Client: How does a nanobody grip a patch made largely of aliphatic side chains and exposed backbone, where it must cover hydrophobic surface and still satisfy polar groups? My target is an OB domain-containing protein from a marine sediment metagenome.

Target sequence: MVYQEVNPTTWTYEKEGDFVEGILIRVQSDIGINKAMLYTIETLEGVKDVWGATILDDRMALINVGDKIKITYKGKAKEAKKGKNPAKIFKVEVDKEPIPSTADQ

Starting nanobody: QVQLVESGGGLVQAGGSLRLSCAASGRISILLSMGWFRQAPGKEREFVAAINLLDGSTYYADSVKGRFTISRDNAKNTVYLQMNSLKPEDTAVYYCAASTRVRLLSFTPDKFNYWGQGTQVTVSS

A model of the two together, with the target as the first chain:
């Protein structure tokens, strides 16, 4: 019998339309040198870590841990005149099957 | 499934102090914020204080700011409400609440997924 450590892999994306979908199982903040958010998603192909970004974090504010979600990369915004790196654009969708969210249980 | 259990309520003279505790059990890893609400007779349940379990940020209703302090234990499964300089208008049932919301933009009861049974705090004049 041989046990092996099982760790999440990082979700990477290259083209508009690349996506990750599954259950949001963990949220961490202030991770790494950039003090970023880290979203952990349980997918059919394994557990994926998703690094936060400005637009993604704004979309994720509406999500609860335990929601079934799909995060889709939509490409980069137009570059600003000051030469800043363009923002990465994301769409976040949640499975409409209700998970009770009211406080009056 | 998560359960929340409050303790530490009671009767206290105005100007006194109490410390409430709320212990969370079950699937506590899904909880991203915890806090306190209170409900006086004939009134709606109102926000008191909350703590973000990810970064430790704290939030207070204006009516308690400077008098109440919310904190958590190292394991993040128990939160405390230290209530100082208590006034008769603080009399209420205090409820522990917990949220799975990634970011709380407002502190209304509908944002909180789990609730305790409540503990009575009575401040006599």
């Amino acid at each position: 019998m041989v046990y092996q450590e099982v760790n999440p892999t990082t979700w990477t994306y290259e083209k508009e339309g690349d996506f990750v979908e599954g259950i949001l199982i963990r949220v961490q903040s202030d991770i790494g040198i950039n003090k970023a958010m880290l979203y952990t998603i349980e997918t059919l192909e394994g557990v994926k870590d998703v690094w936060g970004a400005t637009i993604l974090d704004d979309r994720m504010a509406l999500i609860n841990v335990g929601d079934k979600i799909k995060i889709t990369y939509k490409g980069k915004a137009k570059e600003a005149k000051k030469g800043k790196n363009p923002a990465k654009i994301f769409k976040v969708e949640v499975d409409k099957e209700p998970i009770p969210s009211t406080a009056d249980q | 499934q998560v359960q929340l259990v409050e303790s530490g309520g009671g009767l206290v003279q105005a100007g006194g102090s109490l410390r409430l505790s709320c212990a969370a059990s079950g699937r506590i890893s899904i909880l991203l914020s915890m806090g306190w609400f209170r409900q006086a007779p004939g009134k709606e349940r109102e926000f008191v204080a909350a703590i973000n379990l990810l970064d430790g940020s704290t939030y207070y209703a204006d009516s308690v700011k400077g008098r109440f302090t919310i904190s958590r234990d190292n394991a993040k499964n128990t939160v405390y409400l230290q209530m100082n300089s208590l006034k008769p208008e603080d009399t209420a049932v205090y409820y522990c609440a917990a949220s799975t919301r990634v970011r709380l933009l407002s502190f209304t009861p509908d944002k909180f997924n789990y609730w305790g049974q409540g503990t009575q705090v009575t401040v006599s004049s």

Consultant: Every structure and binding effect here is computed, not measured. Numbering is sequential along each chain, with no antibody scheme. In the starting nanobody's CDR3, T100 and V102 form backbone hydrogen bonds with target V65 and I63 respectively, T100 and R101 bond to target N64, and R103 makes a salt bridge with target D58. CDR1 residues I30 and L32 and CDR2 residue L54 add hydrophobic contacts around target V27 and V65.

Client: The first round combines I30L, P109S and D110S. What happens?

Consultant: It ranks lower than the start, which remains the current lead. Binder I30 rests against target V65, while P109 and D110 in CDR3 have no persistent target contact. The variant cannot be placed reliably, so altered packing and a loop loosened by losing proline are both only possibilities.

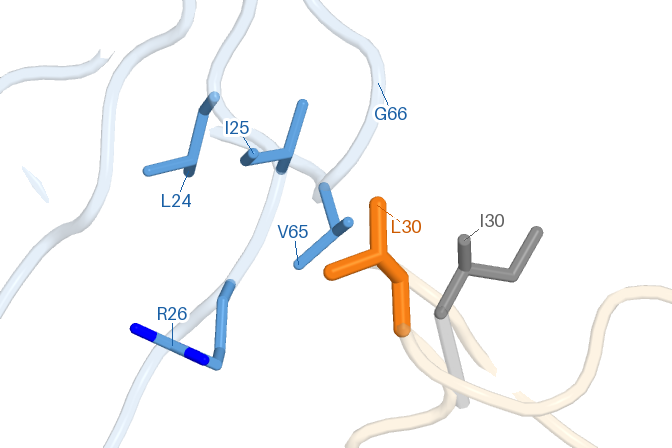
I30L overlaid on the earlier pose, with the old side chain gray, the new one orange, and target L24, I25, R26, V65 and G66 blue. Each close-up shows one of several predicted models, with close polar atoms joined by dashes; the discussion ignores those that don't recur across predictions.

Client: What about L54F with R101M?

Consultant: The pair is predicted to impair binding. Binder L54 lies against target V27 and S29, and R101 contacts target L62 and hydrogen-bonds to N64. Methionine lacks arginine's hydrogen-bond donors, but with no dependable pose, neither mutation can be singled out.

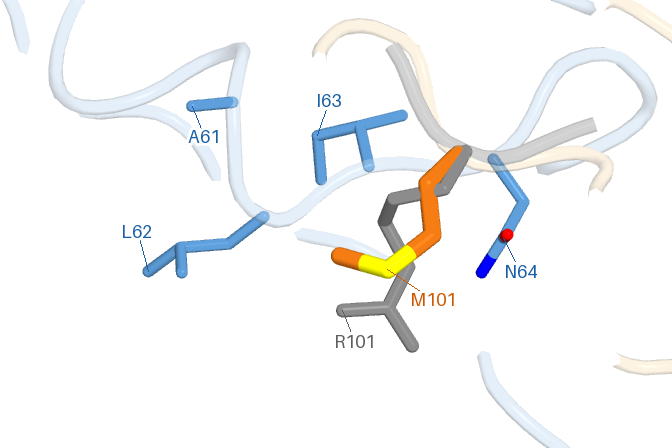
R101M beside target A61, L62, I63 and N64.

Client: And L54F alone?

Consultant: It is also disfavored by the calculation, so this mutation carries a cost of its own. No convincing pose emerges. A rigid ring may fit the strand surface at target V27 and S29 less well than leucine does.

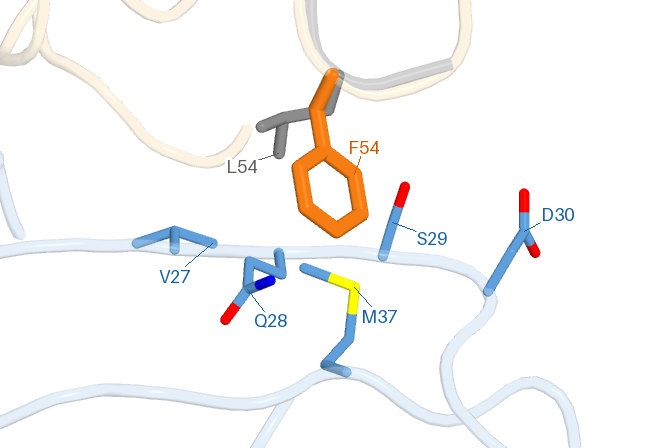
L54F superimposed on the earlier pose, near target V27, Q28, S29, D30 and M37.

Client: How does I30Y fare?

Consultant: It is predicted to improve binding and becomes the current lead. Isoleucine reaches only target V65, whereas tyrosine also covers I25 and G66. Glycine has no side chain, so it plausibly leaves a flat stretch of backbone that suits an aromatic ring.

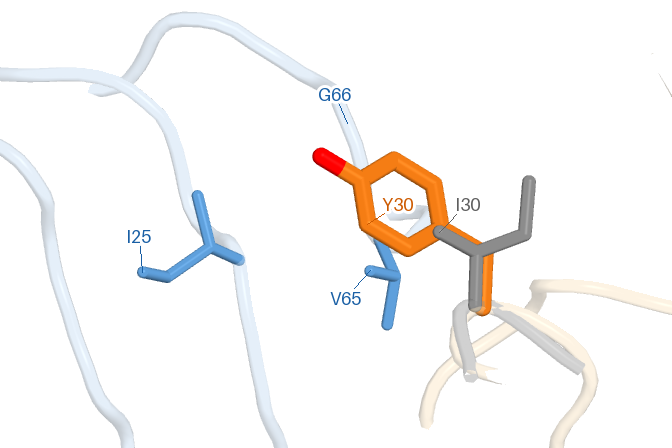
I30Y with target I25, V65 and G66.

Client: With Y30 in place, what do L105I, N113P and Y114F do?

Consultant: They bring a large predicted loss. In the current lead, L105 grazes target A61, N113 grazes target N64, and Y114 has no regular partner. Such light contacts do not explain the result, and the variant has no reliable pose. Proline might distort CDR3, but it is not tested alone.

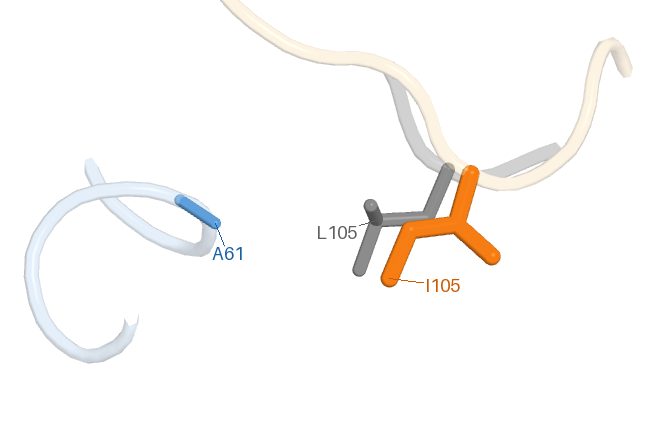
L105I overlaid on the earlier pose, next to target A61.

Client: And the single mutation F112M?

Consultant: That scores far below the current lead. Binder F112 makes no lasting target contact, and the variant cannot be confidently positioned. My inference is that the ring supports the shape of CDR3 from within the nanobody, which flexible methionine may do poorly.

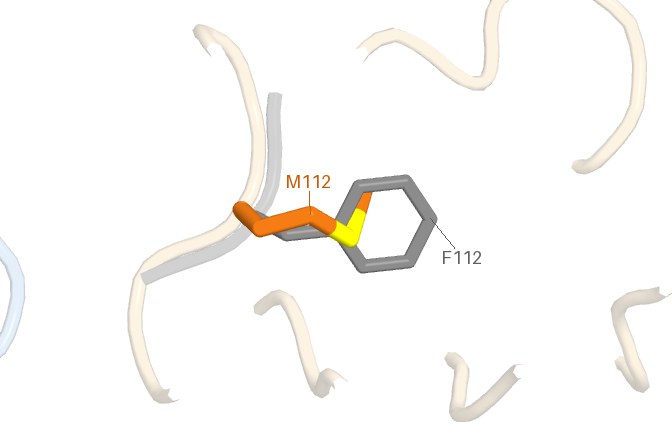
F112M on the earlier pose, with no target residue near enough to draw.

Client: What does V102I do?

Consultant: The ranking is essentially unchanged, so the current lead keeps valine. Isoleucine preserves the contacts with target V27, M60 and I63, including the backbone bond, and its extra carbon extends the reach to Y39. Binder R103 also gains a backbone bond to target A61. Added contacts evidently need not mean a predicted gain.

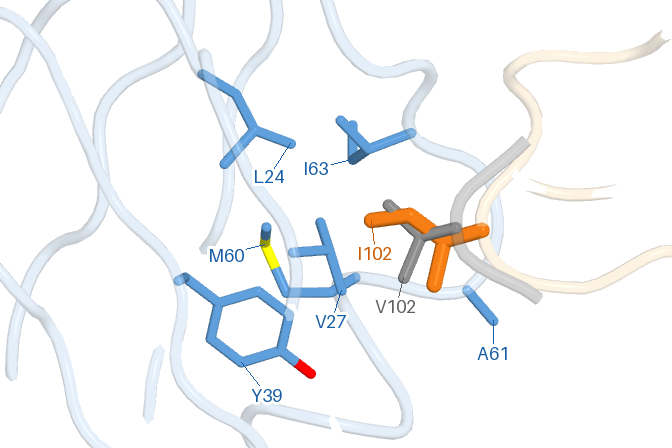
V102I among target L24, V27, Y39, M60, A61 and I63.

Client: Suppose V102I comes with K111E and N113G?

Consultant: This combination ranks higher, and all three mutations are carried forward. Binder I102 adds target Y39 and A61 to valine's contacts, and R103 again gains its backbone bond, though R101 loses a hydrogen bond to target N64. Position 111 has no stable target contact before or after, and G113 gives up a faint one with target N64. Since V102I alone is neutral, one or both companions seem to matter, perhaps through charge or loop conformation.

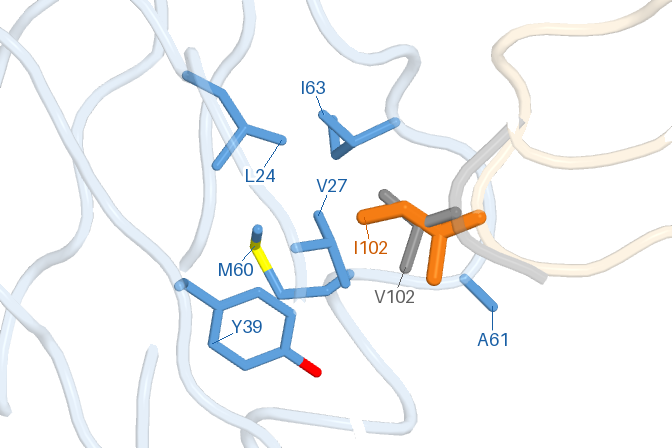
V102I in the triple mutant, with target V27, Y39, M60, A61 and I63.

Client: What follows from Y30I and T100L?

Consultant: They are strongly disfavored by the calculation, and no trustworthy pose remains. The binder loses the ring that covers target I25, V65 and G66, and leucine has no hydroxyl to replace T100's hydrogen bond to target N64. Isoleucine at 30 already ranks below tyrosine, but the share due to T100L is uncertain.

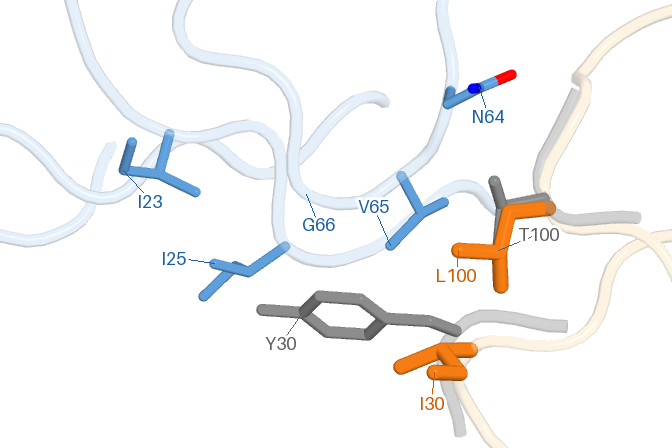
T100L and Y30I near target I23, I25, N64, V65 and G66.

Client: How about T100R, R101T and I102V?

Consultant: That variant ranks far lower. In the current lead, these consecutive residues hydrogen-bond along target L62 to V65, with I102 seated among hydrophobic side chains. Changing all three may upset that pairing, although there is no credible pose to show how.

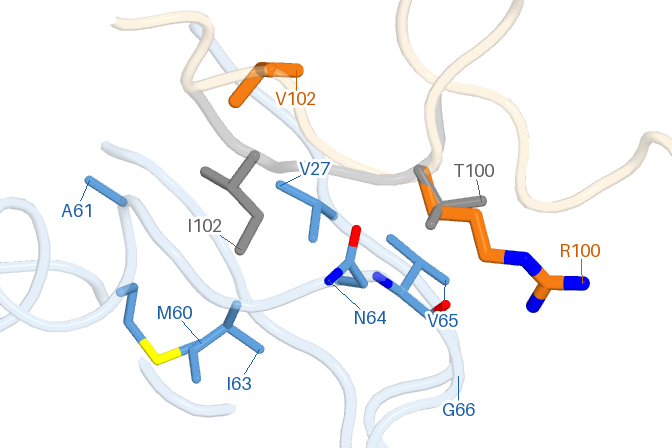
I102V and T100R laid over the earlier pose, with target V27, M60, I63, N64 and V65.

Client: In CDR1, what do L32V and M34V give?

Consultant: A predicted gain, making this the current lead. The contacts do not account for it: binder L32 lies against target V27 and V65, while V32 only brushes V65, and position 34 has no consistent target contact either way. Smaller, beta-branched residues might help the loops settle, but neither mutation can take the credit alone.

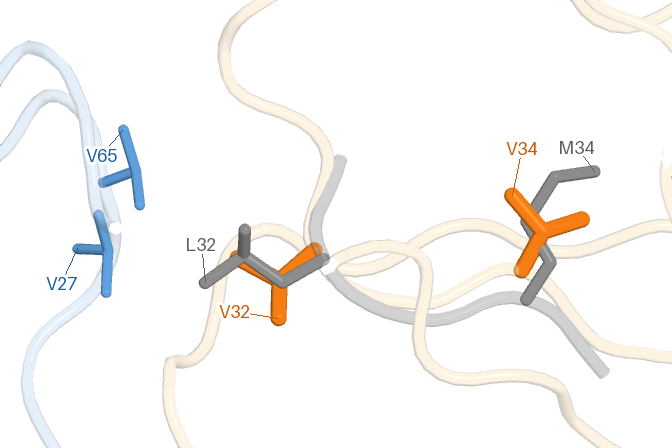
L32V and M34V with target V27 and V65.

Client: From there, what about Y30T and I102V?

Consultant: Together they are predicted to impair binding. Binder T30 retains target V65 but loses I25 and G66. Binder V102 no longer reaches target Y39 or A61, and R103 loses its backbone bond to A61. Both smaller side chains cover less of the target, which is a likely cause.

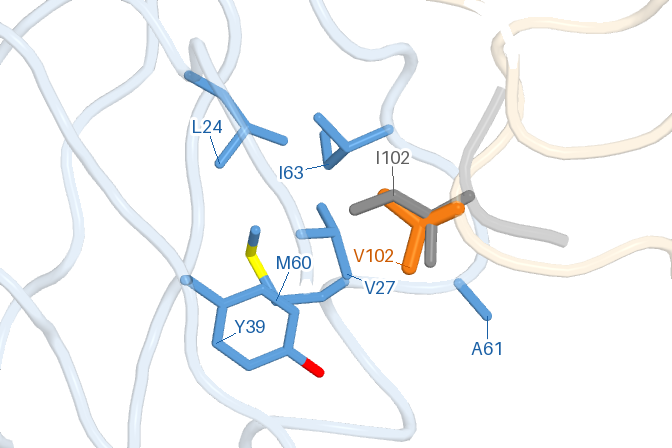
I102V surrounded by target L24, V27, Y39, M60, A61 and I63.

Client: And Y30F with G113D?

Consultant: It scores below the current lead. Phenylalanine still covers target I25, V65 and G66. Binder D113 lightly touches target N64, and R101's backbone bond to that residue disappears. The cost could lie in the missing tyrosine hydroxyl, in replacing a flexible glycine, or in both.

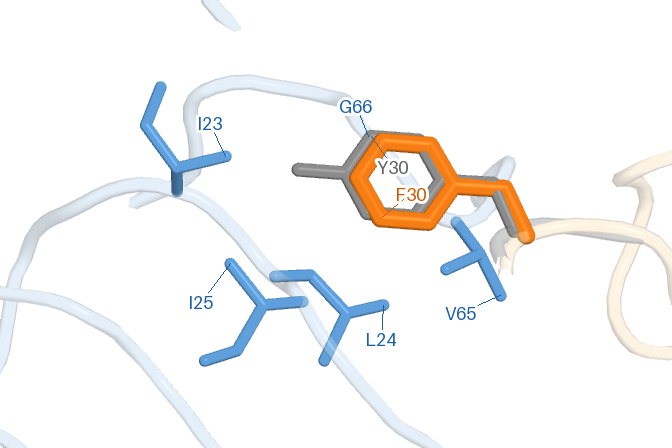
Y30F beside target I23, L24, I25, V65 and G66.

Client: How does a round of Y30A, L105V and D110Q turn out?

Consultant: The result is a predicted loss. Alanine at 30 keeps only target V65. Binder L105 leans on target L62 in the current lead, and the shorter valine scarcely reaches it. Position 110 engages the target in neither form, so reduced packing at the other two positions is the simplest reading.

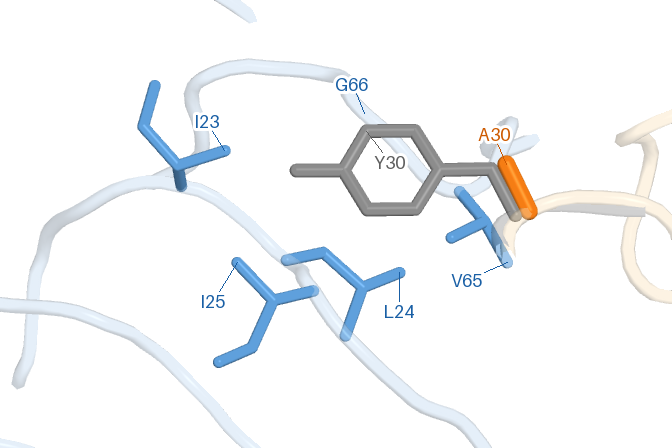
Y30A with target I23, L24, I25, V65 and G66.

Client: What if Y30T is paired with L54P?

Consultant: That ranks far below the current lead. Threonine again loses target I25 and G66, and proline only skims target V27 and S29, where leucine sits against V27. The pose shifts, with binder V32 now lying on target V65. Proline's constraint on the CDR2 backbone may compound the loss of the ring.

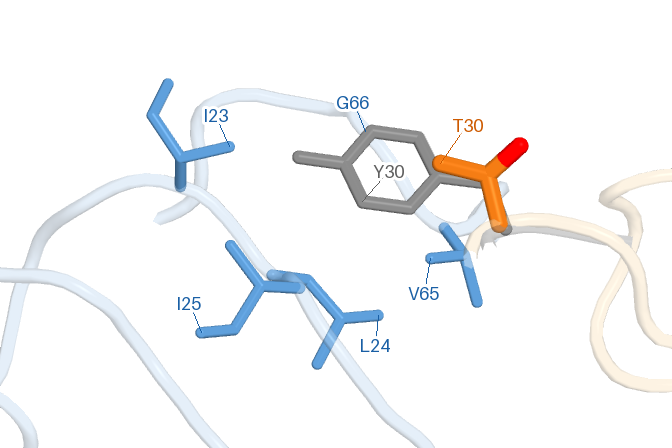
Y30T near target I23, L24, I25, V65 and G66.

Client: What about L54F, T100R and L105F?

Consultant: They are predicted to impair binding severely, despite several new contacts. Binder R100 keeps the backbone pairing with target V65, adds another bond to that backbone and forms a salt bridge with D67, but threonine's hydrogen bond to N64 is gone. Binder F105 covers target A61 as well as L62, and V32 closes onto target V65, while F54 hardly meets target V27. L54F is already disfavored alone, and the salt bridge may not repay the cost of stripping water from its charges.

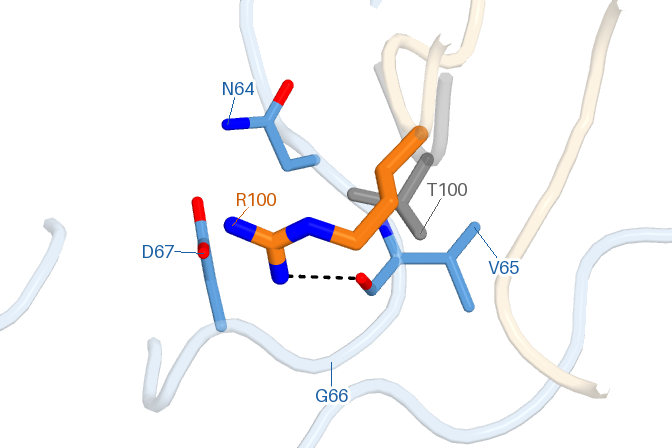
T100R with target N64, V65, G66 and D67.

Client: And Y30F, D55K and D110T?

Consultant: The calculation disfavors them. Binder F30 keeps tyrosine's packing partners. Binder D55 grazes target S29 and D30, K55 grazes only S29, and position 110 still has no stable contact, so the contacts explain little. Both variants containing Y30F rank lower, which suggests a role for the hydroxyl without isolating it.

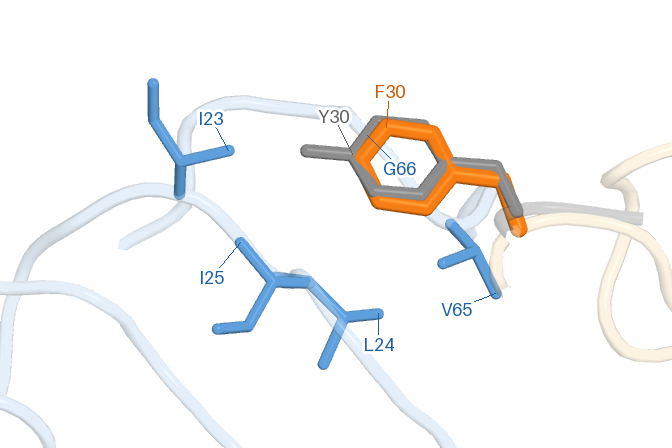
Y30F in this triple mutant, alongside target I23, L24, I25, V65 and G66.

Client: Which design comes out best overall?

Consultant: The one carrying I30Y, L32V, M34V, V102I, K111E and N113G. It ranks far higher than the start, though its predicted interface is only moderately confident.

Its sequence is: QVQLVESGGGLVQAGGSLRLSCAASGRISYLVSVGWFRQAPGKEREFVAAINLLDGSTYYADSVKGRFTISRDNAKNTVYLQMNSLKPEDTAVYYCAASTRIRLLSFTPDEFGYWGQGTQVTVSS

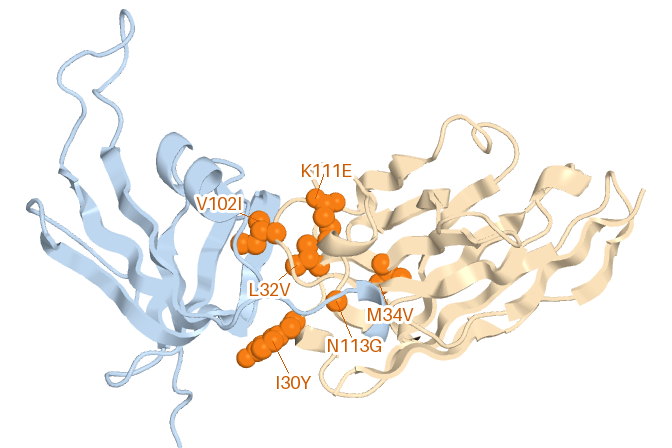
The whole final complex, with the target pale blue, the binder pale orange and side chains that differ from the start as orange spheres.

Client: So what does this target want from a binder?

Consultant: The predictions favor a CDR3 that pairs with the target's backbone, through binder T100, I102 and R103 to target V65, I63 and A61 respectively. They favor a small hydroxyl-bearing residue at 100 for target N64, and a branched aliphatic one at 102 for the cluster around target V27, Y39 and M60, with binder R101 and L105 against target L62. On the flanks, they prefer tyrosine at 30 over target I25, V65 and G66, and leucine at 54 against target V27. Binder V32 with V34, and E111 and G113 with I102, are favored only as groups.

The predictions argue against shrinking binder position 30, placing phenylalanine at 54, or swapping F112 for methionine, even though it lies outside the interface. Combinations that replace T100 or R101, or put proline at 54 or 113, are also disfavored.